Student: The target is interleukin-1 from Terrapene carolina triunguis: DFHKAGLAPCGVCCSLLWDVAQKSLYLRNNQLVAGYLQGSNSALEEKIYCVTNRFFKPEKFPIILGIQEGRRSLACGTGASPVLQLEDMNITELSRGGNETTRFIFFRSYKDGMWRFESAANPGWLLCTSAQSNEPLGLTLHQDAAHIVDFYFQLF
The starting minibinder is: NKSLANLTPEERRAYRPIEQLVEELRQLAAEAIREGDFSPETRNALERFGHSIVESAREYGFEDLAARAIKILYAYEDAQ

A model of the two together, with the target as the first chain:
């Protein structure tokens, strides 16, 4: 028994994303960085906007992540050392795209209430923060003492 | 089987991700129904998403979440 589907719009969701060490995400020097925000600086925390592309390996819980109401998207470069970038691409334009959207897609997994985000364009590479505060978000192949790959992810 | 009201904070943390995925499945199915999209591609996508949720919920013993995901899939098929 479902309630009327048209009353719960599908599309962009608003969420908070923070790493297991409790670092918040914020924008500094045009890069998304993770750090500890206190007092009035808590207003700097970027909300994470998300959509899914349901046609792209749906069993892996694909998600597209953005900031600033989804006007800028997180994108993964490719190659031997893939990098995380912010692009001026509205995430809503990516929800129905085909293979050309792969670099914007993360596959999600979870364990014990924490999430990992795997770059679809770079199998095995995970979204990460630095163990050091105020460093940019990135991609890593391995969890180690310098890289945190476990996040809390909570939709509003 | 457990309910949200009886969960410890730790259990709630384990339960919440799967509950969120169930809500996402509901929204995707509702969108497909609203658009009249009953294509085999959409059915396959919803089934794969939903069955992955059911598998995960059952691994943790959250039978209420598994049942909700199954009901969403049935409602999509019934709307056709």
């Amino acid at each position: 028994d479902f309630h009327k589907a048209g009353l719960a719009p599908c599309g962009v969701c608003c969420s908070l994303l923070w790493d297991v060490a409790q670092k918040s995400l914020y924008l500094r020097n045009n890069q998304l960085v993770a750090g500890y925000l206190q007092g009035s600086n808590s207003a700097l925390e970027e909300k994470i906007y998300c959509v899914t592309n349901r046609f792209f390996k749906p069993e892996k819980f694909p998600i597209i992540l953005g900031i600033q109401e989804g006007r800028r998207s997180l994108a993964c470069g490719t190659g031997a050392s893939p990098v995380l970038q912010l692009e001026d691409m509205n995430i809503t334009e990516l929800s129905r795209g085909g293979n050309e959207t792969t670099r914007f897609i993360f596959f999600r997994s979870y364990k014990d209430g924490m999430w990992r985000f795997e770059s679809a364009a770079n199998p095995g590479w995970l979204l990460c923060t630095s163990a050091q505060s105020n460093e940019p978000l990135g991609l890593t192949l391995h969890q180690d003492a310098a890289h945190i790959v476990d996040f809390y992810f909570q939709l509003f | 089987n457990k309910s949200l009201a009886n969960l410890t904070p730790e259990e709630r943390r384990a339960y919440r991700p799967i509950e969120q995925l169930v809500e996402e499945l509901r929204q995707l199915a509702a969108e497909a129904i609203r658009e009249g999209d009953f294509s085999p591609e959409t059915r396959n996508a919803l089934e794969r998403f939903g069955h992955s949720i059911v598998e995960s919920a059952r691994e943790y013993g959250f039978e209420d979440l598994a049942a909700r995901a199954i009901k969403i899939l049935y409602a999509y098929e019934d709307a056709q």

Tutor: All structures and binding effects here are computed predictions, not measurements.

Student: If the binder carried E to D at position 24, would its predicted binding get stronger?

Tutor: No, it would weaken. Neither side chain, in the binder's first helix, keeps steady contact with the target. The pose shifts and binder I70 meets target P58, which hardly explains the loss.

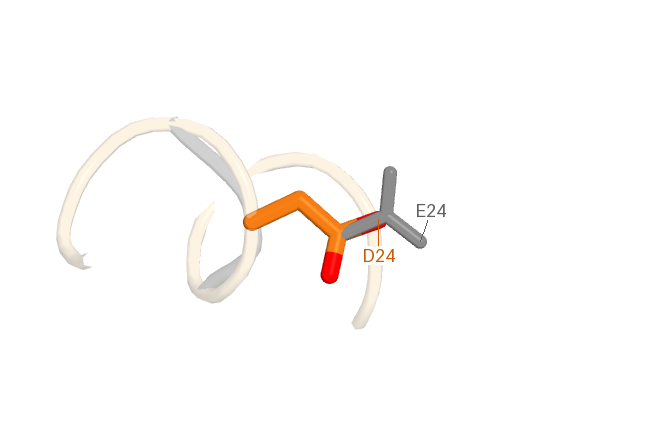
E to D at position 24, with the old side chain gray and the new orange; target residues, blue elsewhere, are too distant to appear. Throughout, dashed lines are the polar contacts of just the one model drawn; some don't hold up in repeat predictions, and the text doesn't count them.

Student: Sort R to S at position 48 with S to Y at position 52: stronger, weaker or no change?

Tutor: Much weaker, by prediction. Neither second-helix position has a steady contact beforehand, and the variant cannot be placed reliably, so the cause is unclear.

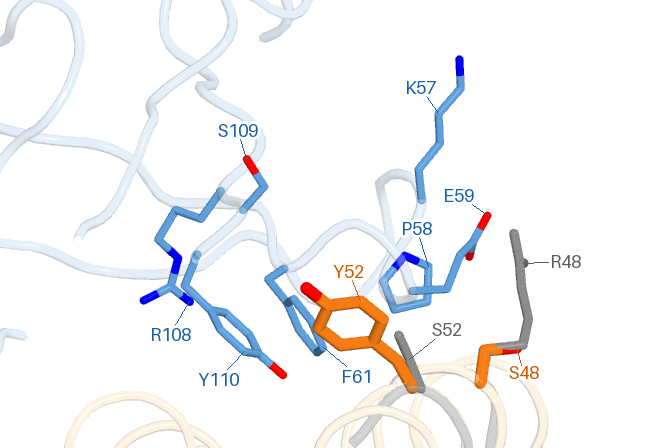
The replacements at 48 and 52, overlaid on the earlier pose near target P58, E59 and F61.

Student: Does A to I at position 14 with E to L at position 35 improve binding?

Tutor: No, modelled binding worsens. Both first-helix positions start without lasting contacts. The pose moves and I14 rests against target D112, perhaps a poor partner for a hydrocarbon, while L35 stays unengaged. Either could be responsible.

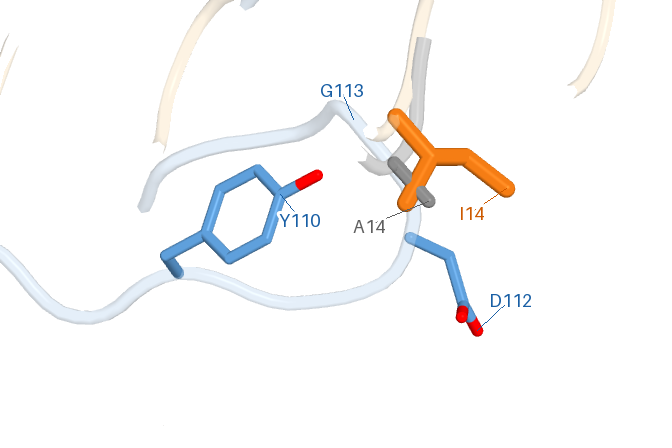
A to I at position 14, near target Y110 and D112.

Student: Would A to L at position 32 make the binder better?

Tutor: Probably not; the prediction looks far worse. A32, in the first helix, has no stable contact, and leucine leaves no trustworthy pose. The extra bulk may disturb the binder's own packing.

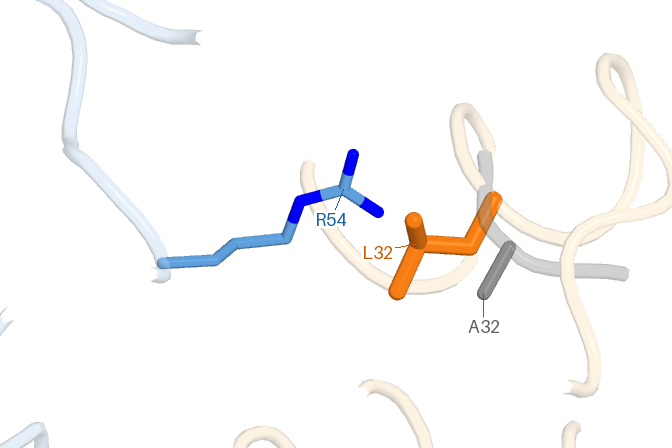
A to L at position 32, near target R54.

Student: Assume P to Q at position 17 and E to R at position 47. Is binding predicted to drop?

Tutor: Yes, sharply. These residues, one in each helix, have no steady grip on the target, and afterward the pose is too uncertain to interpret.

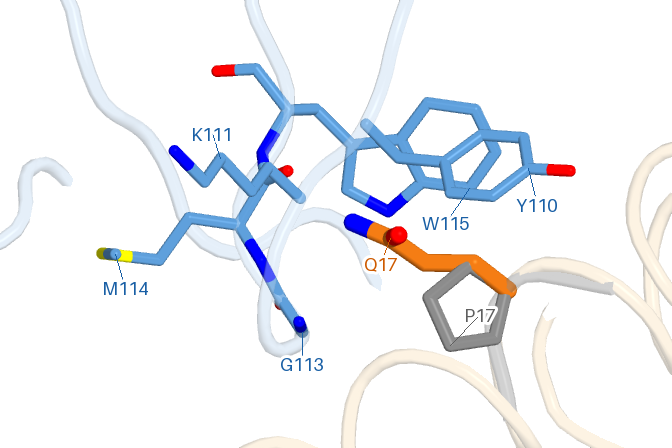
P to Q at position 17, overlaid on the earlier pose near target Y110 and W115.

Student: With L to V at position 21, would binding get stronger?

Tutor: No, it is expected to weaken greatly. L21, in the first helix, shows no consistent contact in this baseline, and the variant finds no dependable pose. Valine is shorter and less suited to helices, which may matter.

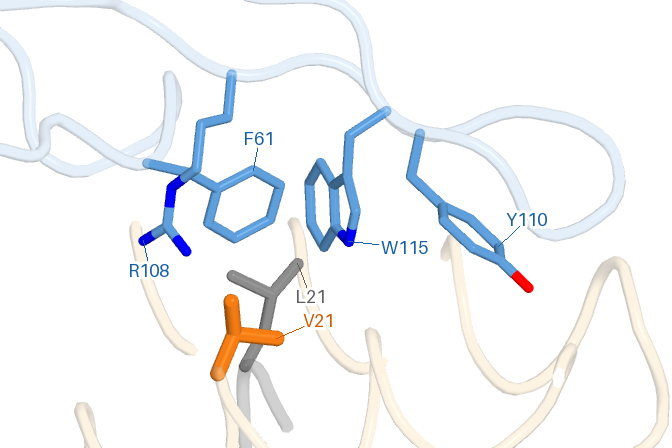
L to V at position 21, near target F61 and W115.

Student: Where does L to W at position 28 fall: stronger, weaker or no change?

Tutor: Much stronger, by prediction. Leucine has no steady contact, whereas tryptophan reaches from the first helix to target R54, plausibly because a broad aromatic ring suits arginine's flat, charged end. The pose shifts, bringing binder A45 against target F55 and binder Y60 against target Y110. This becomes the baseline.

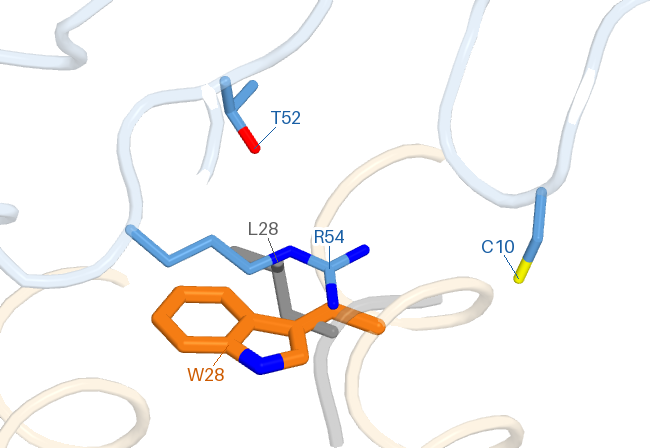
L to W at position 28, near target T52 and R54.

Student: Does Q to H at position 20 improve binding?

Tutor: No, computed binding is far worse. Both first-helix side chains lie against target F153 and L155, so the contacts don't explain it. A rigid ring may fit less well than flexible glutamine.

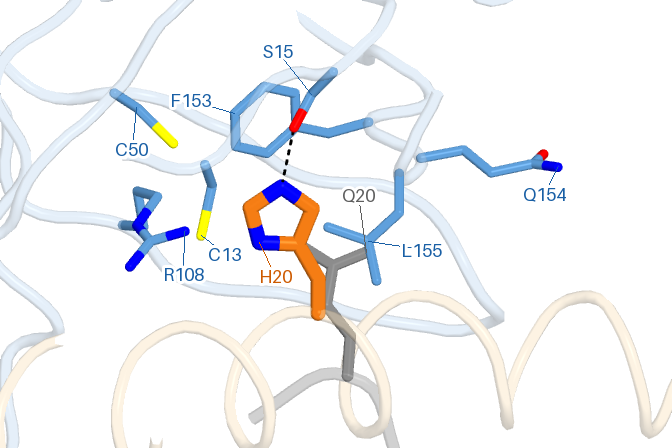
Q to H at position 20, near target F153 and L155.

Student: Would F to L at position 49 make the binder better?

Tutor: Probably not; it looks far worse in the model. F49, in the second helix, presses against target loop residues P58 and F61. Leucine holds neither, and the binder sits differently. That nonpolar patch seems to need the ring's reach.

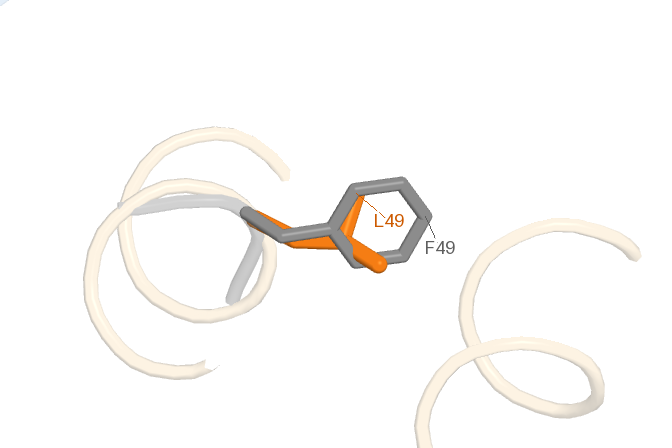
F to L at position 49, with the old binder overlaid on the new pose and no target residue close enough to draw.

Student: Assume E to K at position 41 and S to Y at position 52. Is binding predicted to drop?

Tutor: Yes, steeply. Binder E41 only grazes target F55, while S52 nestles against target E59 and F61 and hydrogen-bonds to the E59 backbone. The variant has no reliable pose. Tyrosine may crowd that loop, but this step doesn't isolate it.

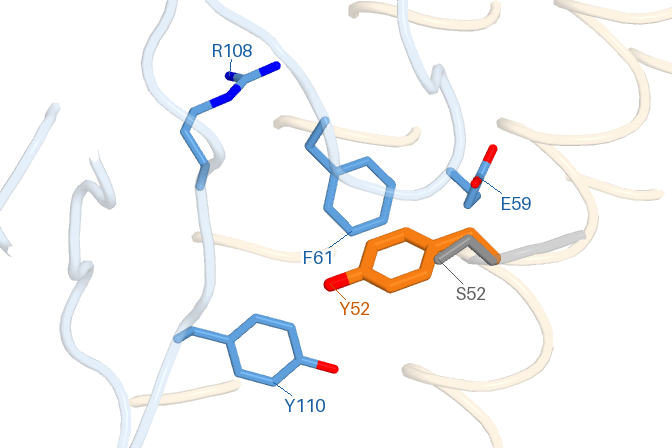
S to Y at position 52, overlaid on the earlier pose near target E59 and F61.

Student: If the binder carried E to D at position 47 and S to L at position 56, would binding get stronger?

Tutor: Yes, the model says it would. In the second helix, position 47 has no steady contact either way. Position 56 trades a hydrogen bond to target Y110 for packing against Y110 and F61, rings that plausibly suit leucine. Binder Y60 gains hydrogen bonds to target D112, while binder A45 leaves target P58 and S52 loses its backbone bond. The credit can't be divided, and both replacements join the baseline.

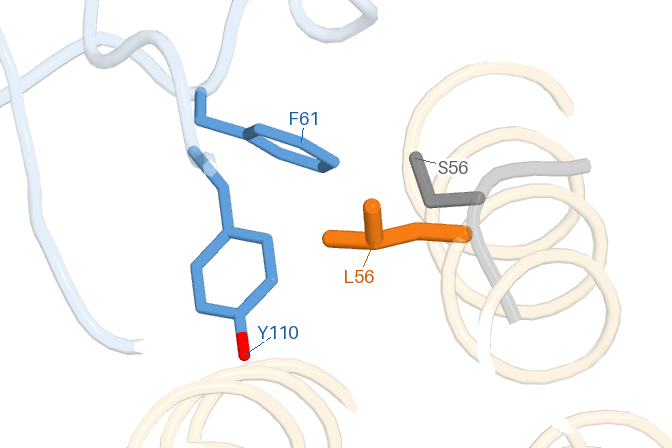
S to L at position 56, near target F61 and Y110.

Student: Sort L to Y at position 21 with I to L at position 53: stronger, weaker or no change?

Tutor: Predicted to be much weaker. Binder L21 now sits against target F61 and W115, and I53 brushes F61. No credible pose survives the pair. With the valine result, this suggests that position 21 needs a close fit, though position 53 may contribute.

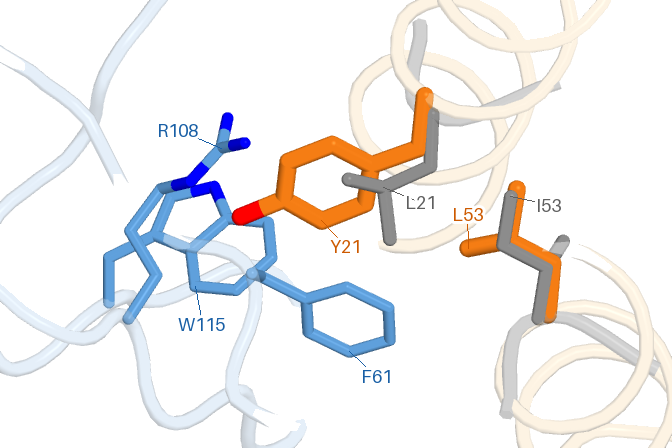
The replacements at 21 and 53, overlaid on the earlier pose near target F61 and W115.

Student: Does R to K at position 48 improve binding?

Tutor: No, the prediction is roughly neutral. Binder R48 lies against target P58 and E59 and forms a salt bridge with E59. Lysine keeps only the P58 contact, so the bridge appears dispensable. The baseline keeps arginine.

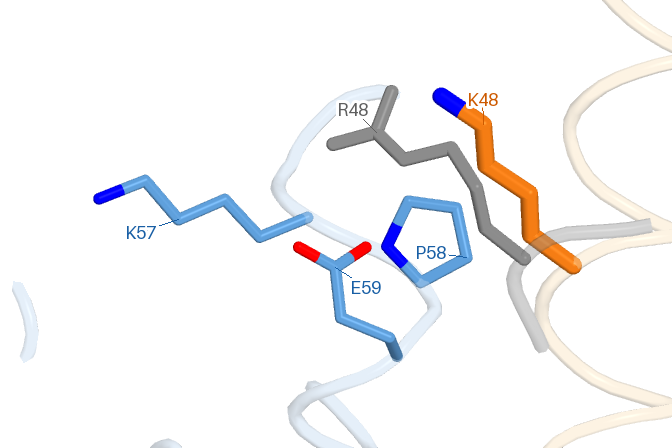
R to K at position 48, near target P58 and E59.

Student: Would A to E at position 14 with E to L at position 23 make the binder better?

Tutor: Probably, yes, going by the prediction. Position 14 keeps its backbone hydrogen bond to target Y110 and adds contact with target D112, although like charges come close. Position 23 has no steady contact before or after, and binder S52 regains its bond to the target's E59 backbone. The contacts don't fully explain the gain; L23 might stabilize the first helix. Both replacements enter the baseline.

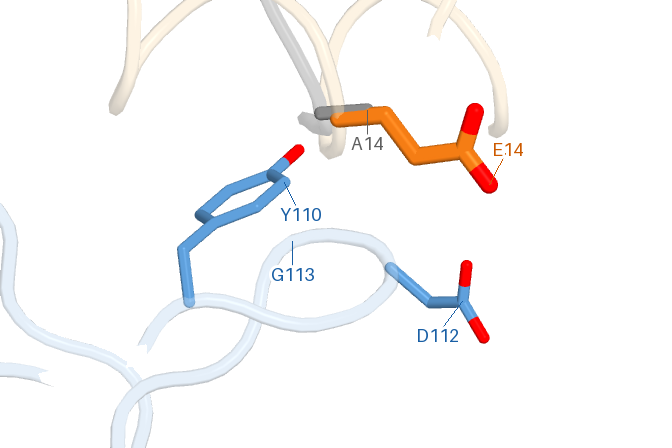
A to E at position 14, near target Y110 and D112.

Student: Assume E to D at position 24 on this baseline. Is binding predicted to drop?

Tutor: No, it's predicted to stay about level. Binder E24 now forms a salt bridge with target R108, which the shorter aspartate loses at little apparent cost. The same replacement hurts the starting design, so its effect seems to depend on context. E24 stays.

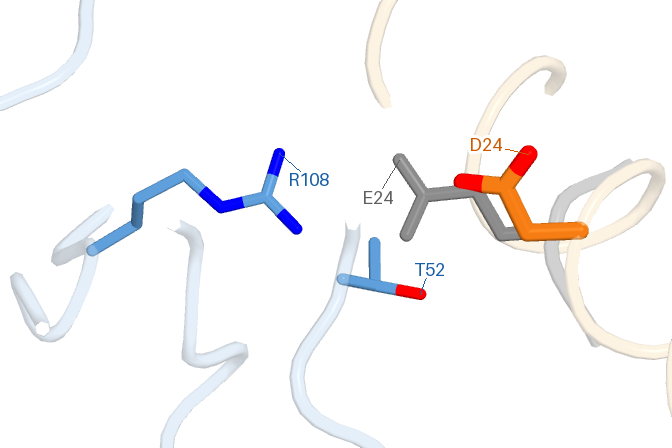
E to D at position 24, near target T52 and R108.

Student: With S to E at position 52 and I to Y at position 53, would binding get stronger?

Tutor: No, modelled binding would weaken. Binder E52 touches target P58 but gives up serine's backbone bond and F61 contact, and puts negative charge beside target E59, a likely repulsion. Y53 meets F61, as isoleucine does. The pose shifts: binder R13 and Q20 gain contacts, but E14 leaves target D112, I18 leaves target Y110, and E31 loses its salt bridge to target R54. Neither replacement can be blamed alone.

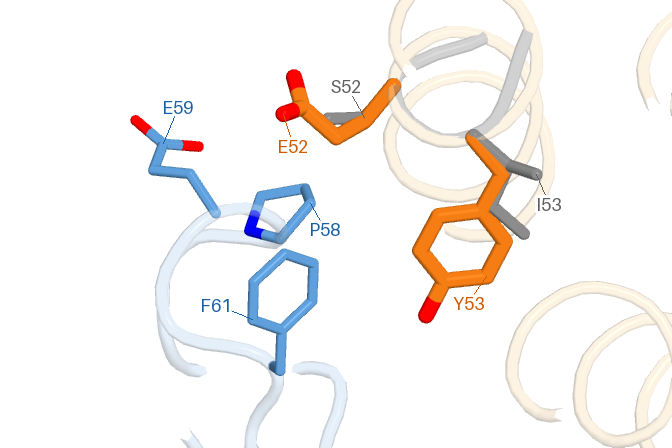
The replacements at 52 and 53, with the old binder overlaid on the new pose near target P58, E59 and F61.

Student: Sort S to T at position 52 with Y to L at position 60: stronger, weaker or no change?

Tutor: Weaker, by prediction. Binder T52 keeps target F61 but loses E59. L60 still touches target Y110 but, lacking a hydroxyl, drops tyrosine's hydrogen bonds to the side chain and backbone of target D112. As the pose moves, binder R16 and Q20 gain contacts and A45 leaves target F55. Lost hydrogen bonds at either position could explain the decline.

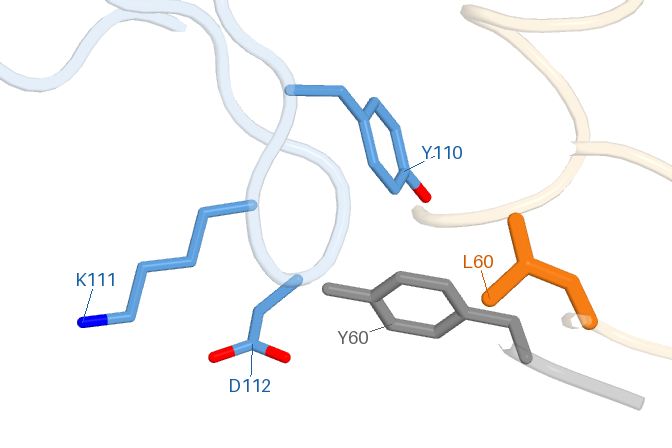
Y to L at position 60, near target Y110 and D112.

Student: Which design comes out best?

Tutor: The one carrying E14, L23, W28, D47 and L56, which has a confidently modelled interface and is predicted to bind far better than the start: NKSLANLTPEERREYRPIEQLVLELRQWAAEAIREGDFSPETRNALDRFGHSIVELAREYGFEDLAARAIKILYAYEDAQ

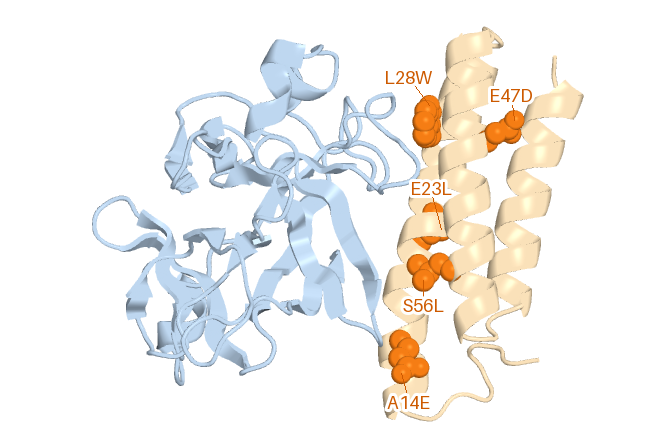
The final complex, with the target pale blue, the binder pale orange and the changed side chains as orange spheres.

Student: What does this target want from a binder?

Tutor: The predictions favor nonpolar packing edged with polar contacts. The clearest preferences are tryptophan at binder position 28 against target R54 and F55, and phenylalanine at 49 against target P58 and F61. Binder L21 and I53 also cover F61, while P17, I18 and L56 gather around target Y110. Glutamine is favored over histidine at 20, beside target L155.

With evidence only from paired replacements, they favor a small serine at 52 bonding to the target's E59 backbone, and tyrosine at 60 bonding to target D112. The salt bridges from binder positions 24 and 48 each seem optional. The predictions argue against shrinking 21 or 49, putting leucine at 32 and, more tentatively, adding bulk or negative charge at 52.